The starting design was a 63-residue minibinder that laid two helices against a largely helical face of DarP, a ribosomal maturation protein from a gammaproteobacterium. All structures and changes in binding described here were predicted by computation, not measured.

Target: MTTDDGDTPVSKSQRKRDALALQALADEMVRLSPVELAGVPLPADLRDGVSSARALRRGAYQRQVRYLGRLLRDIDVAPIRSAVDAHRNTSHADKARLKRLERWRERLMEEGDGAVAELLDEYAHADAQQLRQLLRNARKEQAADRPPRSLRLLFRFLREL

Starting binder: MLTQEEKEKIAEELQLAYFDGSYAVKQLVKKKTGGSKEAMEAVEEVIDEAYDIALKAMRKILA

Predicted starting complex, target first:
Amino acid sequence: MTTDDGDTPVSKSQRKRDALALQALADEMVRLSPVELAGVPLPADLRDGVSSARALRRGAYQRQVRYLGRLLRDIDVAPIRSAVDAHRNTSHADKARLKRLERWRERLMEEGDGAVAELLDEYAHADAQQLRQLLRNARKEQAADRPPRSLRLLFRFLREL
Amino acid sequence: MLTQEEKEKIAEELQLAYFDGSYAVKQLVKKKTGGSKEAMEAVEEVIDEAYDIALKAMRKILA
């Protein structure tokens, strides 16, 4: 019980919205990877509680998230919110970048020299000889129905640009 | 228990395996449908949605 109706502007509806927002924040933290969570400025009890929630099933999970929301009420959550939001934005950027790299790999395999020329125009420092060798090897592996080792190396080559 | 470095390496391998599989699926659809624009656009949409599902599952497994 953190409010009364006499002296504060916080209504019953506001308290419910605030509690749900803190539960949502707790849920977002549980969805972070351990590396991402390590960067969030949490007291030890909150950190332990978030880690424990990862192993929980539906009903127990919801009870744990509600409990974490109560603990969050007692601290300044602004730094926590900022760290969580930064990871969410980085995760979306990582997905888009990886999909762009995959589209480059597909174009290089399908379009050949035209795509190579365009890639080298965009990435002037790229090793053209290595790129062409990877493409030759990837095409040989595909034609022979072999494990796609050179396609994996091509993806890594593109990732390093 | 896996180290953070081991988790990151596993995540990379799973991403590479997913894109290798997605590439193979697109080649198979192209072969079976003659590469029609409609079929290739449909498979691209399915792969995009499947990637989001696979990414969420990977994050849960490696959490």
């Amino acid at each position: 019980m953190t409010t009364d109706d006499g002296d504060t502007p916080v209504s019953k509806s506001q308290r419910k919205r605030d509690a749900l927002a803190l539960q949502a924040l707790a849920d977002e933290m549980v969805r972070l990877s351990p590396v991402e969570l390590a960067g969030v400025p949490l007291p030890a009890d909150l950190r332990d509680g978030v880690s424990s929630a990862r192993a929980l099933r539906r009903g127990a999970y919801q009870r744990q998230v509600r409990y974490l929301g109560r603990l969050l009420r007692d601290i300044d959550v602004a730094p926590i919110r900022s760290a969580v939001d930064a990871h969410r934005n980085t995760s979306h950027a990582d997905k888009a970048r990886l999909k762009r790299l995959e589209r480059w790999r597909e174009r290089l395999m399908e379009e050949g020299d035209g795509a190579v020329a365009e890639l080298l125009d965009e990435y002037a420092h790229a090793d053209a000889q290595q790129l062409r060798q990877l493409l030759r090897n990837a095409r040989k592996e595909q034609a022979a129905d072999r494990p796609p080792r050179s396609l994996r190396l091509l993806f890594r080559f593109l990732r390093e640009l | 228990m896996l180290t953070q470095e081991e988790k990151e390496k596993i995540a990379e391998e799973l991403q590479l395996a997913y894109f290798d599989g997605s590439y193979a699926v697109k080649q198979l659809v192209k072969k079976k449908t003659g590469g029609s624009k409609e079929a290739m656009e449909a498979v691209e949409e399915v792969i995009d949605e499947a990637y989001d599902i696979a990414l969420k599952a990977m994050r849960k497994i490696l959490a």

On binder helix 1, E12, E13 and D20 formed salt bridges among the target's R105, R152, R156 and R159. Binder L16, F19 and Y23 packed against a surface that included target L98, L151 and F155, and K26 paired with target E106. On helix 2, D48, Y51 and D52 met target K95 and K99. Every mutation below was made in the binder, starting from the incumbent, the best design so far.

Step 1, E12D+L16I+K26L, was disfavored by the calculation. The starting residues had supplied salt bridges to target R156, R159 and E106, and packing on F155 and R156. The variant had no reliable pose, so the responsible mutation could not be identified, and the starting design was kept.

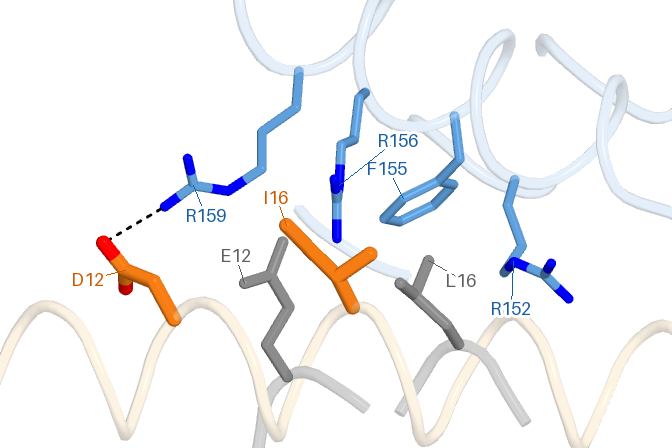
L16I and E12D near target R152, F155, R156 and R159, with old side chains gray, new ones orange and target residues blue. Dashes in these pictures mark polar contacts in a single prediction; only those that persist from model to model count as bonds in the text.

Step 2, K7E+F19M+D20M, left the score essentially unchanged and was not adopted. In a shifted pose, M19 kept the packing on target L98, E102 and F155 but lost a backbone hydrogen bond to R105. M20 traded salt bridges with target R105 and R152 for packing on P148, L151 and R152, perhaps an even exchange. Neither residue at position 7 made steady contact.

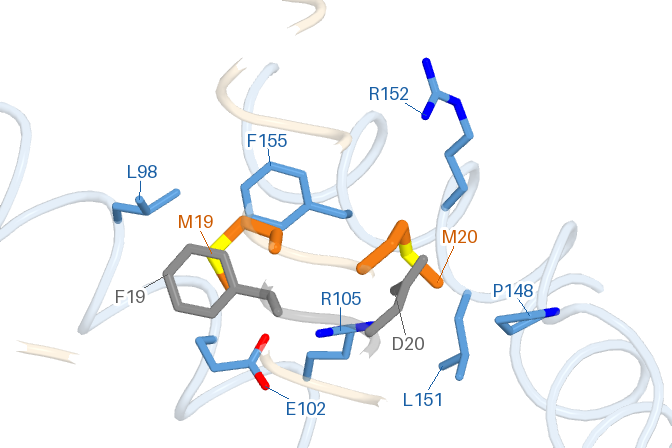
F19M and D20M with target L98, E102, R105, P148, L151, R152 and F155.

In step 3, E13Y+Y23R+D48N was neither favored nor disfavored, and the incumbent stood. Y13 packed on target R152 in place of two salt bridges. R23 gave up packing on target E106 and L151 to pair with E102, though near the like-charged R105. N48 hydrogen-bonded to target K95 and K99 instead of forming an ion pair. Added packing in the shifted pose may have offset the losses.

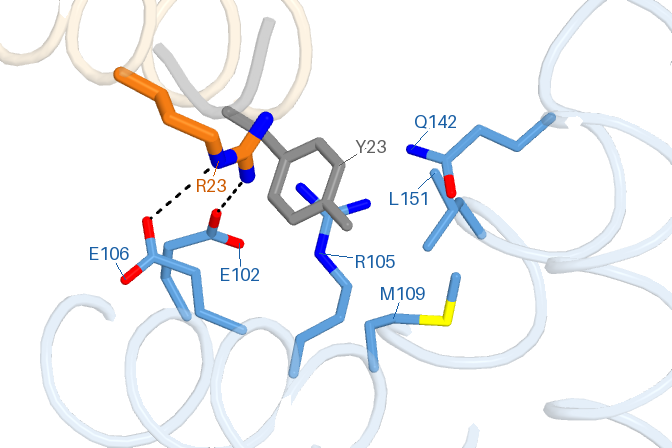
Y23R with target E102, R105, E106, M109, Q142 and L151.

Step 4, E12D+D20L, scored about level with the incumbent and was set aside. The shorter D12 kept the bridge to target R159 but not R156, while L20 replaced its predecessor's bridges with packing on target L151. The pose moved, and binder Y23 and K26 lost contact with target E106. E12D was thus compatible with a defined pose, despite step 1.

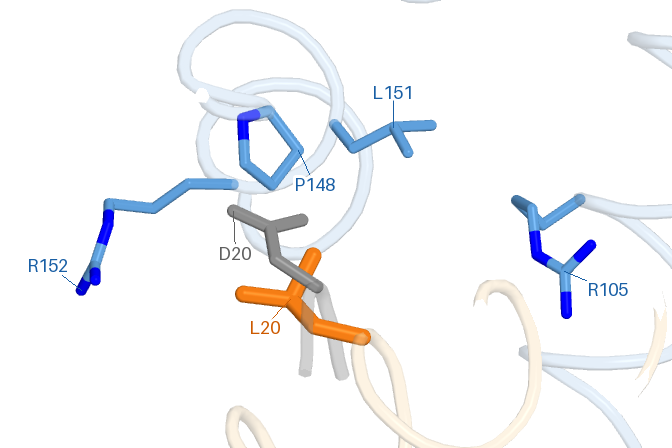
D20L with target R105, P148, L151 and R152.

Step 5, E12R, was superior by the score and became the incumbent. Salt bridges to target R156 and R159 gave way to packing and a backbone hydrogen bond with R159, despite the like charges. As the pose shifted, binder Q15 reached target L98 and binder L16 added contacts with R152 and R159. This reseating may have outweighed the poorer charge match.

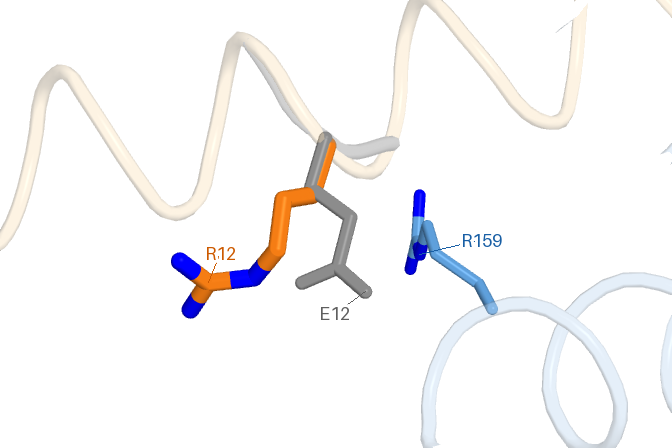
E12R beside target R159, with the old binder laid onto the new pose.

The calculation favored step 6, L16D+F19M, and both mutations were carried forward. L16 had packed among three target arginines and F155, whereas D16 formed salt bridges with R156 and R159, a natural role for a carboxylate there. The flexible M19 kept the phenylalanine's contacts and added packing on target R105. Binder Y18 gained target L98 and E102, while binder E13 lost its bridges. The two mutations' contributions could not be separated.

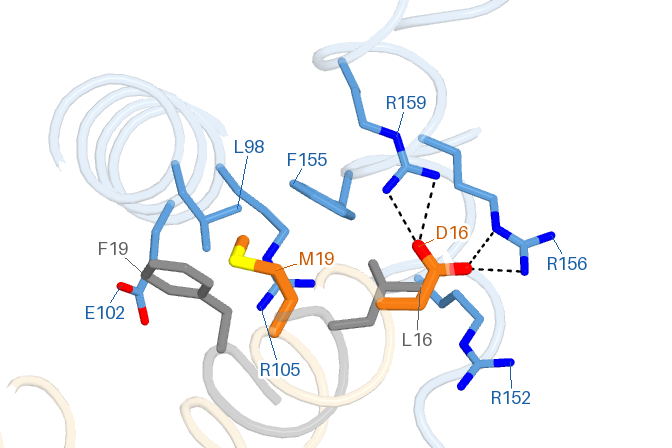
F19M and L16D with target L98, E102, R105, R152, F155, R156 and R159.

Step 7, K26L+K60H, was far inferior by the score and was discarded. K26 had bridged target E102 and E106, which leucine could not do, while K60 had made no steady contact. Losing those bridges was a plausible cause, but the variant gave no dependable pose in which to check.

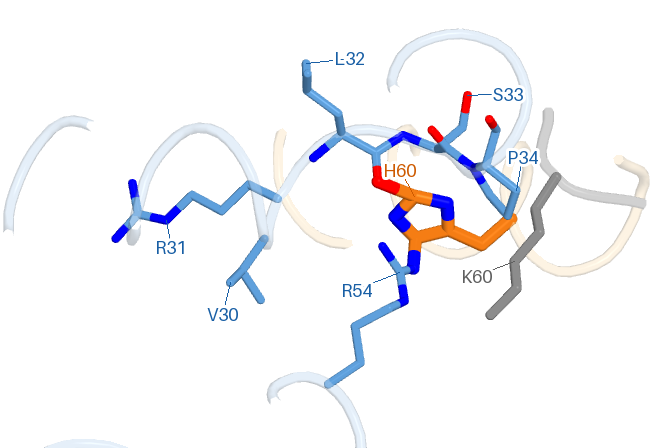
K60H with target V30, R31, L32, S33, P34 and R54.

Step 8, R12E+D48M+R59I, was strongly disfavored, leaving the incumbent in place. It replaced the arginine resting on target R159 and removed the charges that paired D48 with target K95 and K99, and R59 with target D94. No credible pose emerged. Stripping two charged contacts from helix 2 together may have loosened it.

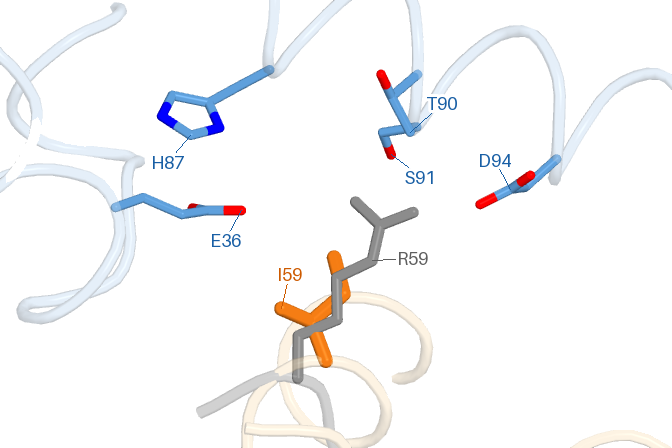
R59I with target E36, H87, T90, S91 and D94, the variant laid onto the earlier design's pose.

Step 9, D20L+S22T+Y51R, proved superior by the score and yielded a new incumbent. L20 exchanged a bridge to target R152 for packing on P148, L151, R152 and F155, a mostly nonpolar patch suited to leucine. Position 22 switched its hydrogen bond from target E102 to R105. R51 retained the tyrosine's packing on target L98 and added a bridge to E102, although it lay near the positive K99. The pose shifted, and no single mutation could be credited.

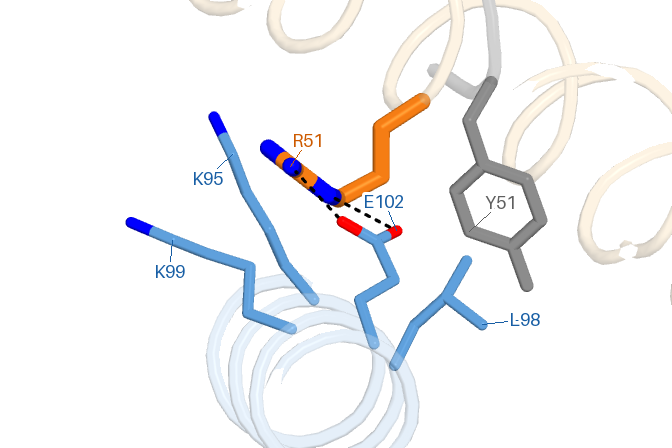
Y51R with target K95, L98, K99 and E102.

In step 10, Q15R+Y23E+D52P was heavily disfavored by the calculation and was dropped. Q15 had contacted target L98 and R159, and D52 had bridged target K95. Y23 had packed on target R105, M109 and L151 and hydrogen-bonded to Q142. The variant could not be placed with confidence. Loss of the ring or a helix-disrupting proline could each have contributed.

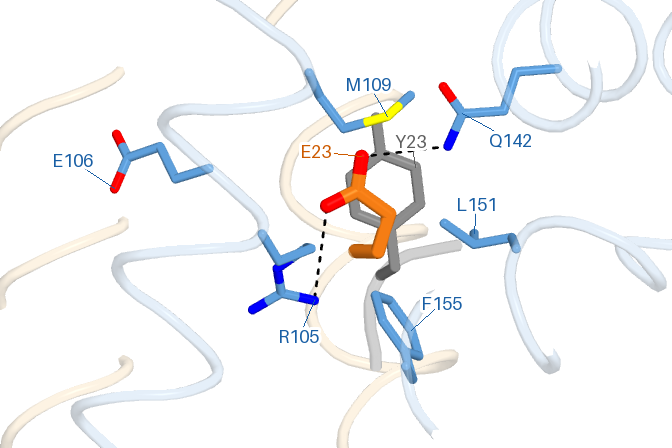
Y23E with target R105, E106, M109, Q142, L151 and F155.

Step 11, Q15G+K26L, made no appreciable difference to the score and was not retained. G15 lost the contact with target L98 and only grazed R159, on which binder M19 now packed. L26 lost the bridge to target E106 but also removed a positive charge beside R105. The lysine therefore appeared dispensable in this background, whatever its role in steps 1 and 7.

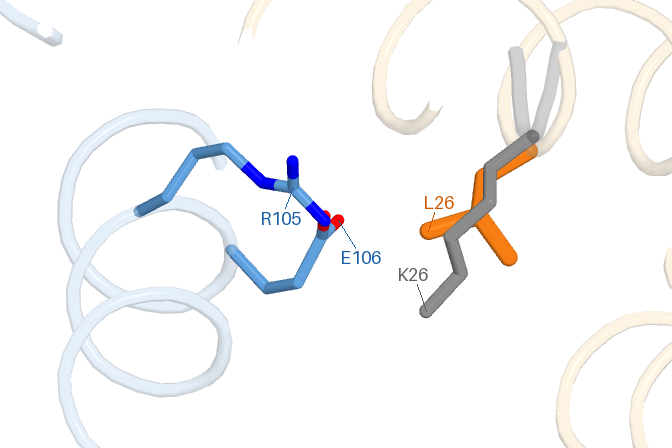
K26L with target R105 and E106.

Step 12, Y23K+R59M, scored far below the incumbent, which was kept. No trustworthy pose was obtained. Since R59 had only brushed target S91, the likelier cause was the loss of Y23, with its broad packing and its hydrogen bond to target Q142.

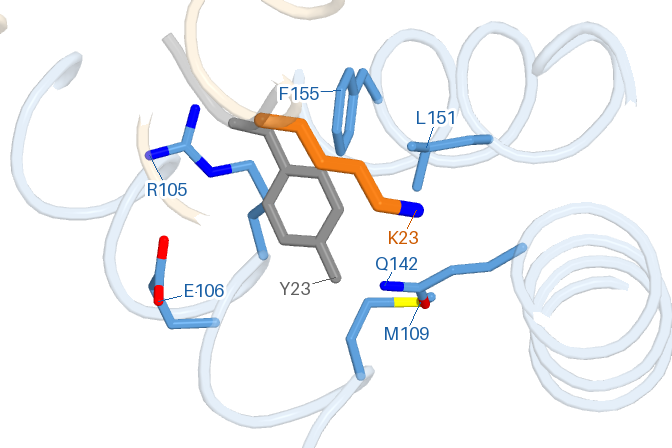
Y23K with target R105, E106, M109, Q142, L151 and F155, the variant laid onto the earlier design's pose.

The calculation strongly disfavored step 13, R12W+K26H+R51D+R59N, and none of it was kept. The replaced residues had contacted target R159, E106, E102 and, faintly, S91. D51 would have turned a salt bridge with target E102 into a repulsion, but with four mutations and an uncertain pose this remained conjecture.

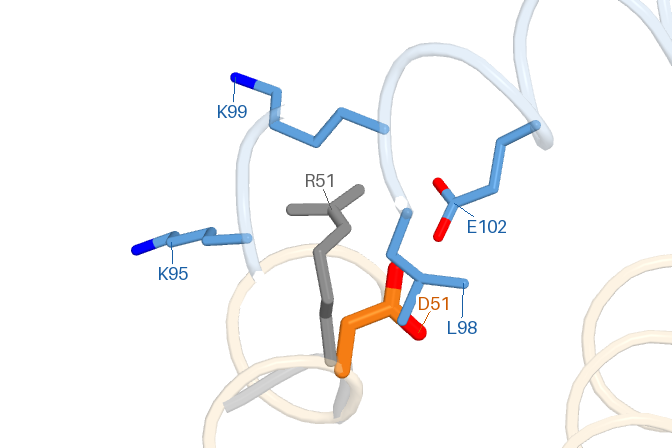
R51D with target K95, L98, K99 and E102, the variant laid onto the earlier design's pose.

Step 14, R12S+Q15G+L20M+I47V, was favored by the calculation and replaced the incumbent. S12 made a backbone hydrogen bond to target R159 without the arginine's charge repulsion. G15 again shed the glutamine's contacts, possibly making room for binder M19, which reached target R159 as in step 11. M20 covered the same patch as leucine, and position 47 remained marginal beside target E102. Binder D48 regained its bridge to target K99. The gain could be assigned only to the set.

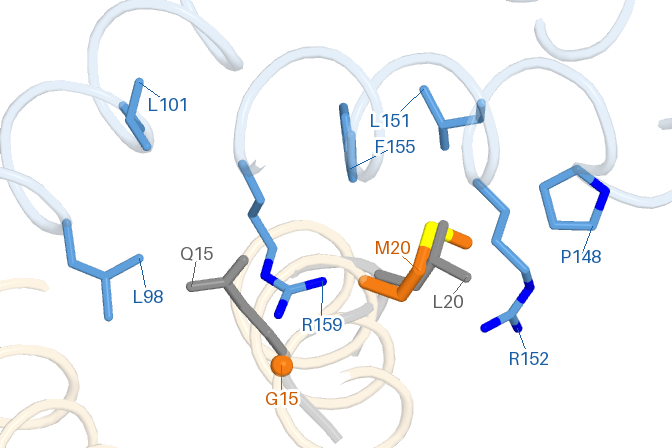
L20M and Q15G with target L98, L101, P148, L151, R152, F155 and R159.

Step 15, D48E, was neutral by the score, and aspartate was retained. Both residues bridged target K99, suggesting that the extra side-chain length mattered little.

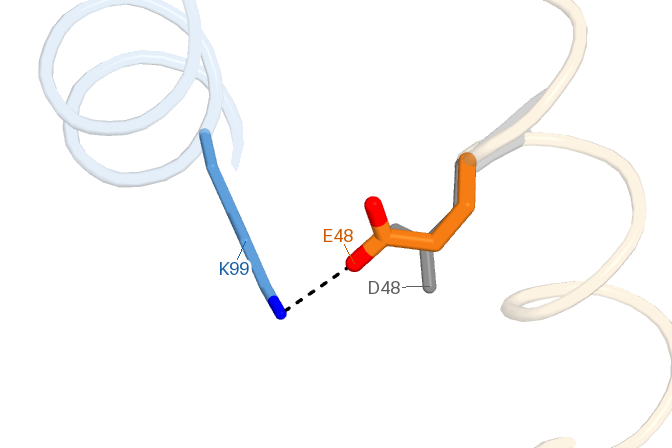
D48E beside target K99.

Step 16, Y23D, was markedly inferior by the score and was rejected. Tyrosine had packed on target R105, E106, M109, L151 and F155 and hydrogen-bonded to Q142. Aspartate reached only R105, albeit with a salt bridge, and binder M19 lost its contacts with target R105 and R159. This single mutation indicated that one ion pair could not replace the large side chain's coverage.

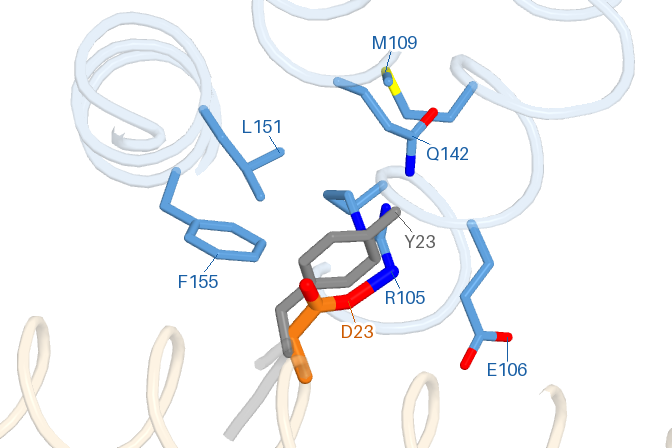
Y23D with target R105, E106, M109, Q142, L151 and F155.

The best design overall came from step 14. It was far superior to the start by the score and had a confidently predicted interface. Its net mutations were E12S+Q15G+L16D+F19M+D20M+S22T+I47V+Y51R.

Final binder: MLTQEEKEKIASELGDAYMMGTYAVKQLVKKKTGGSKEAMEAVEEVVDEARDIALKAMRKILA

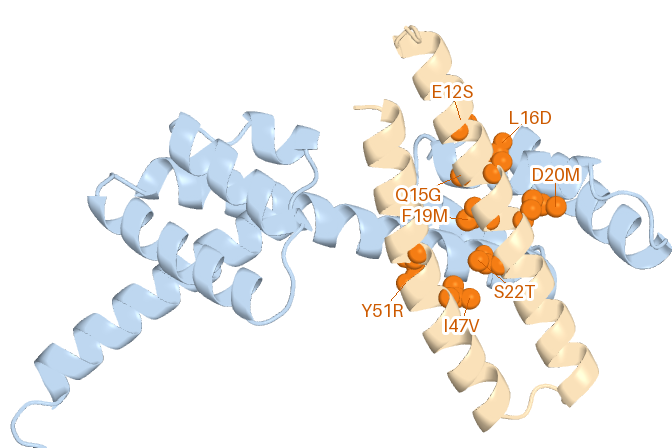
The final complex, with the target pale blue, the binder pale orange and side chains that differ from the start as orange spheres.

Taken together, the predictions favored a packed center on binder helix 1, flanked by complementary charges. The clearest preference was for tyrosine at position 23, spanning target M109, L151 and F155 and reaching Q142. Methionine at 19 and leucine or methionine at 20 completed the center around target F155, although their benefit appeared only in combination with other mutations. Toward the target's R156 and R159, the favored arrangement was an acid at binder 16, a small neutral residue at 12 and glycine at 15. Binder Y18 and T22 added hydrogen bonds to target E102 and R105. On helix 2, the preferred design used acids at 48 and 52 for target K99 and K95, arginine at 51 for target E102, and leucine at 55 against target L98.

The predictions argued most directly against aspartate at binder 23. Glutamate and lysine there also appeared in strongly disfavored variants, and arginine was tolerated only in an earlier, shifted pose. Proline at 52, an acid at 51, methionine at 48 and replacement of R59 warranted caution, though none was tested alone. Salt bridges by themselves were a poor guide to predicted binding, since several were given up in favored steps that added packing.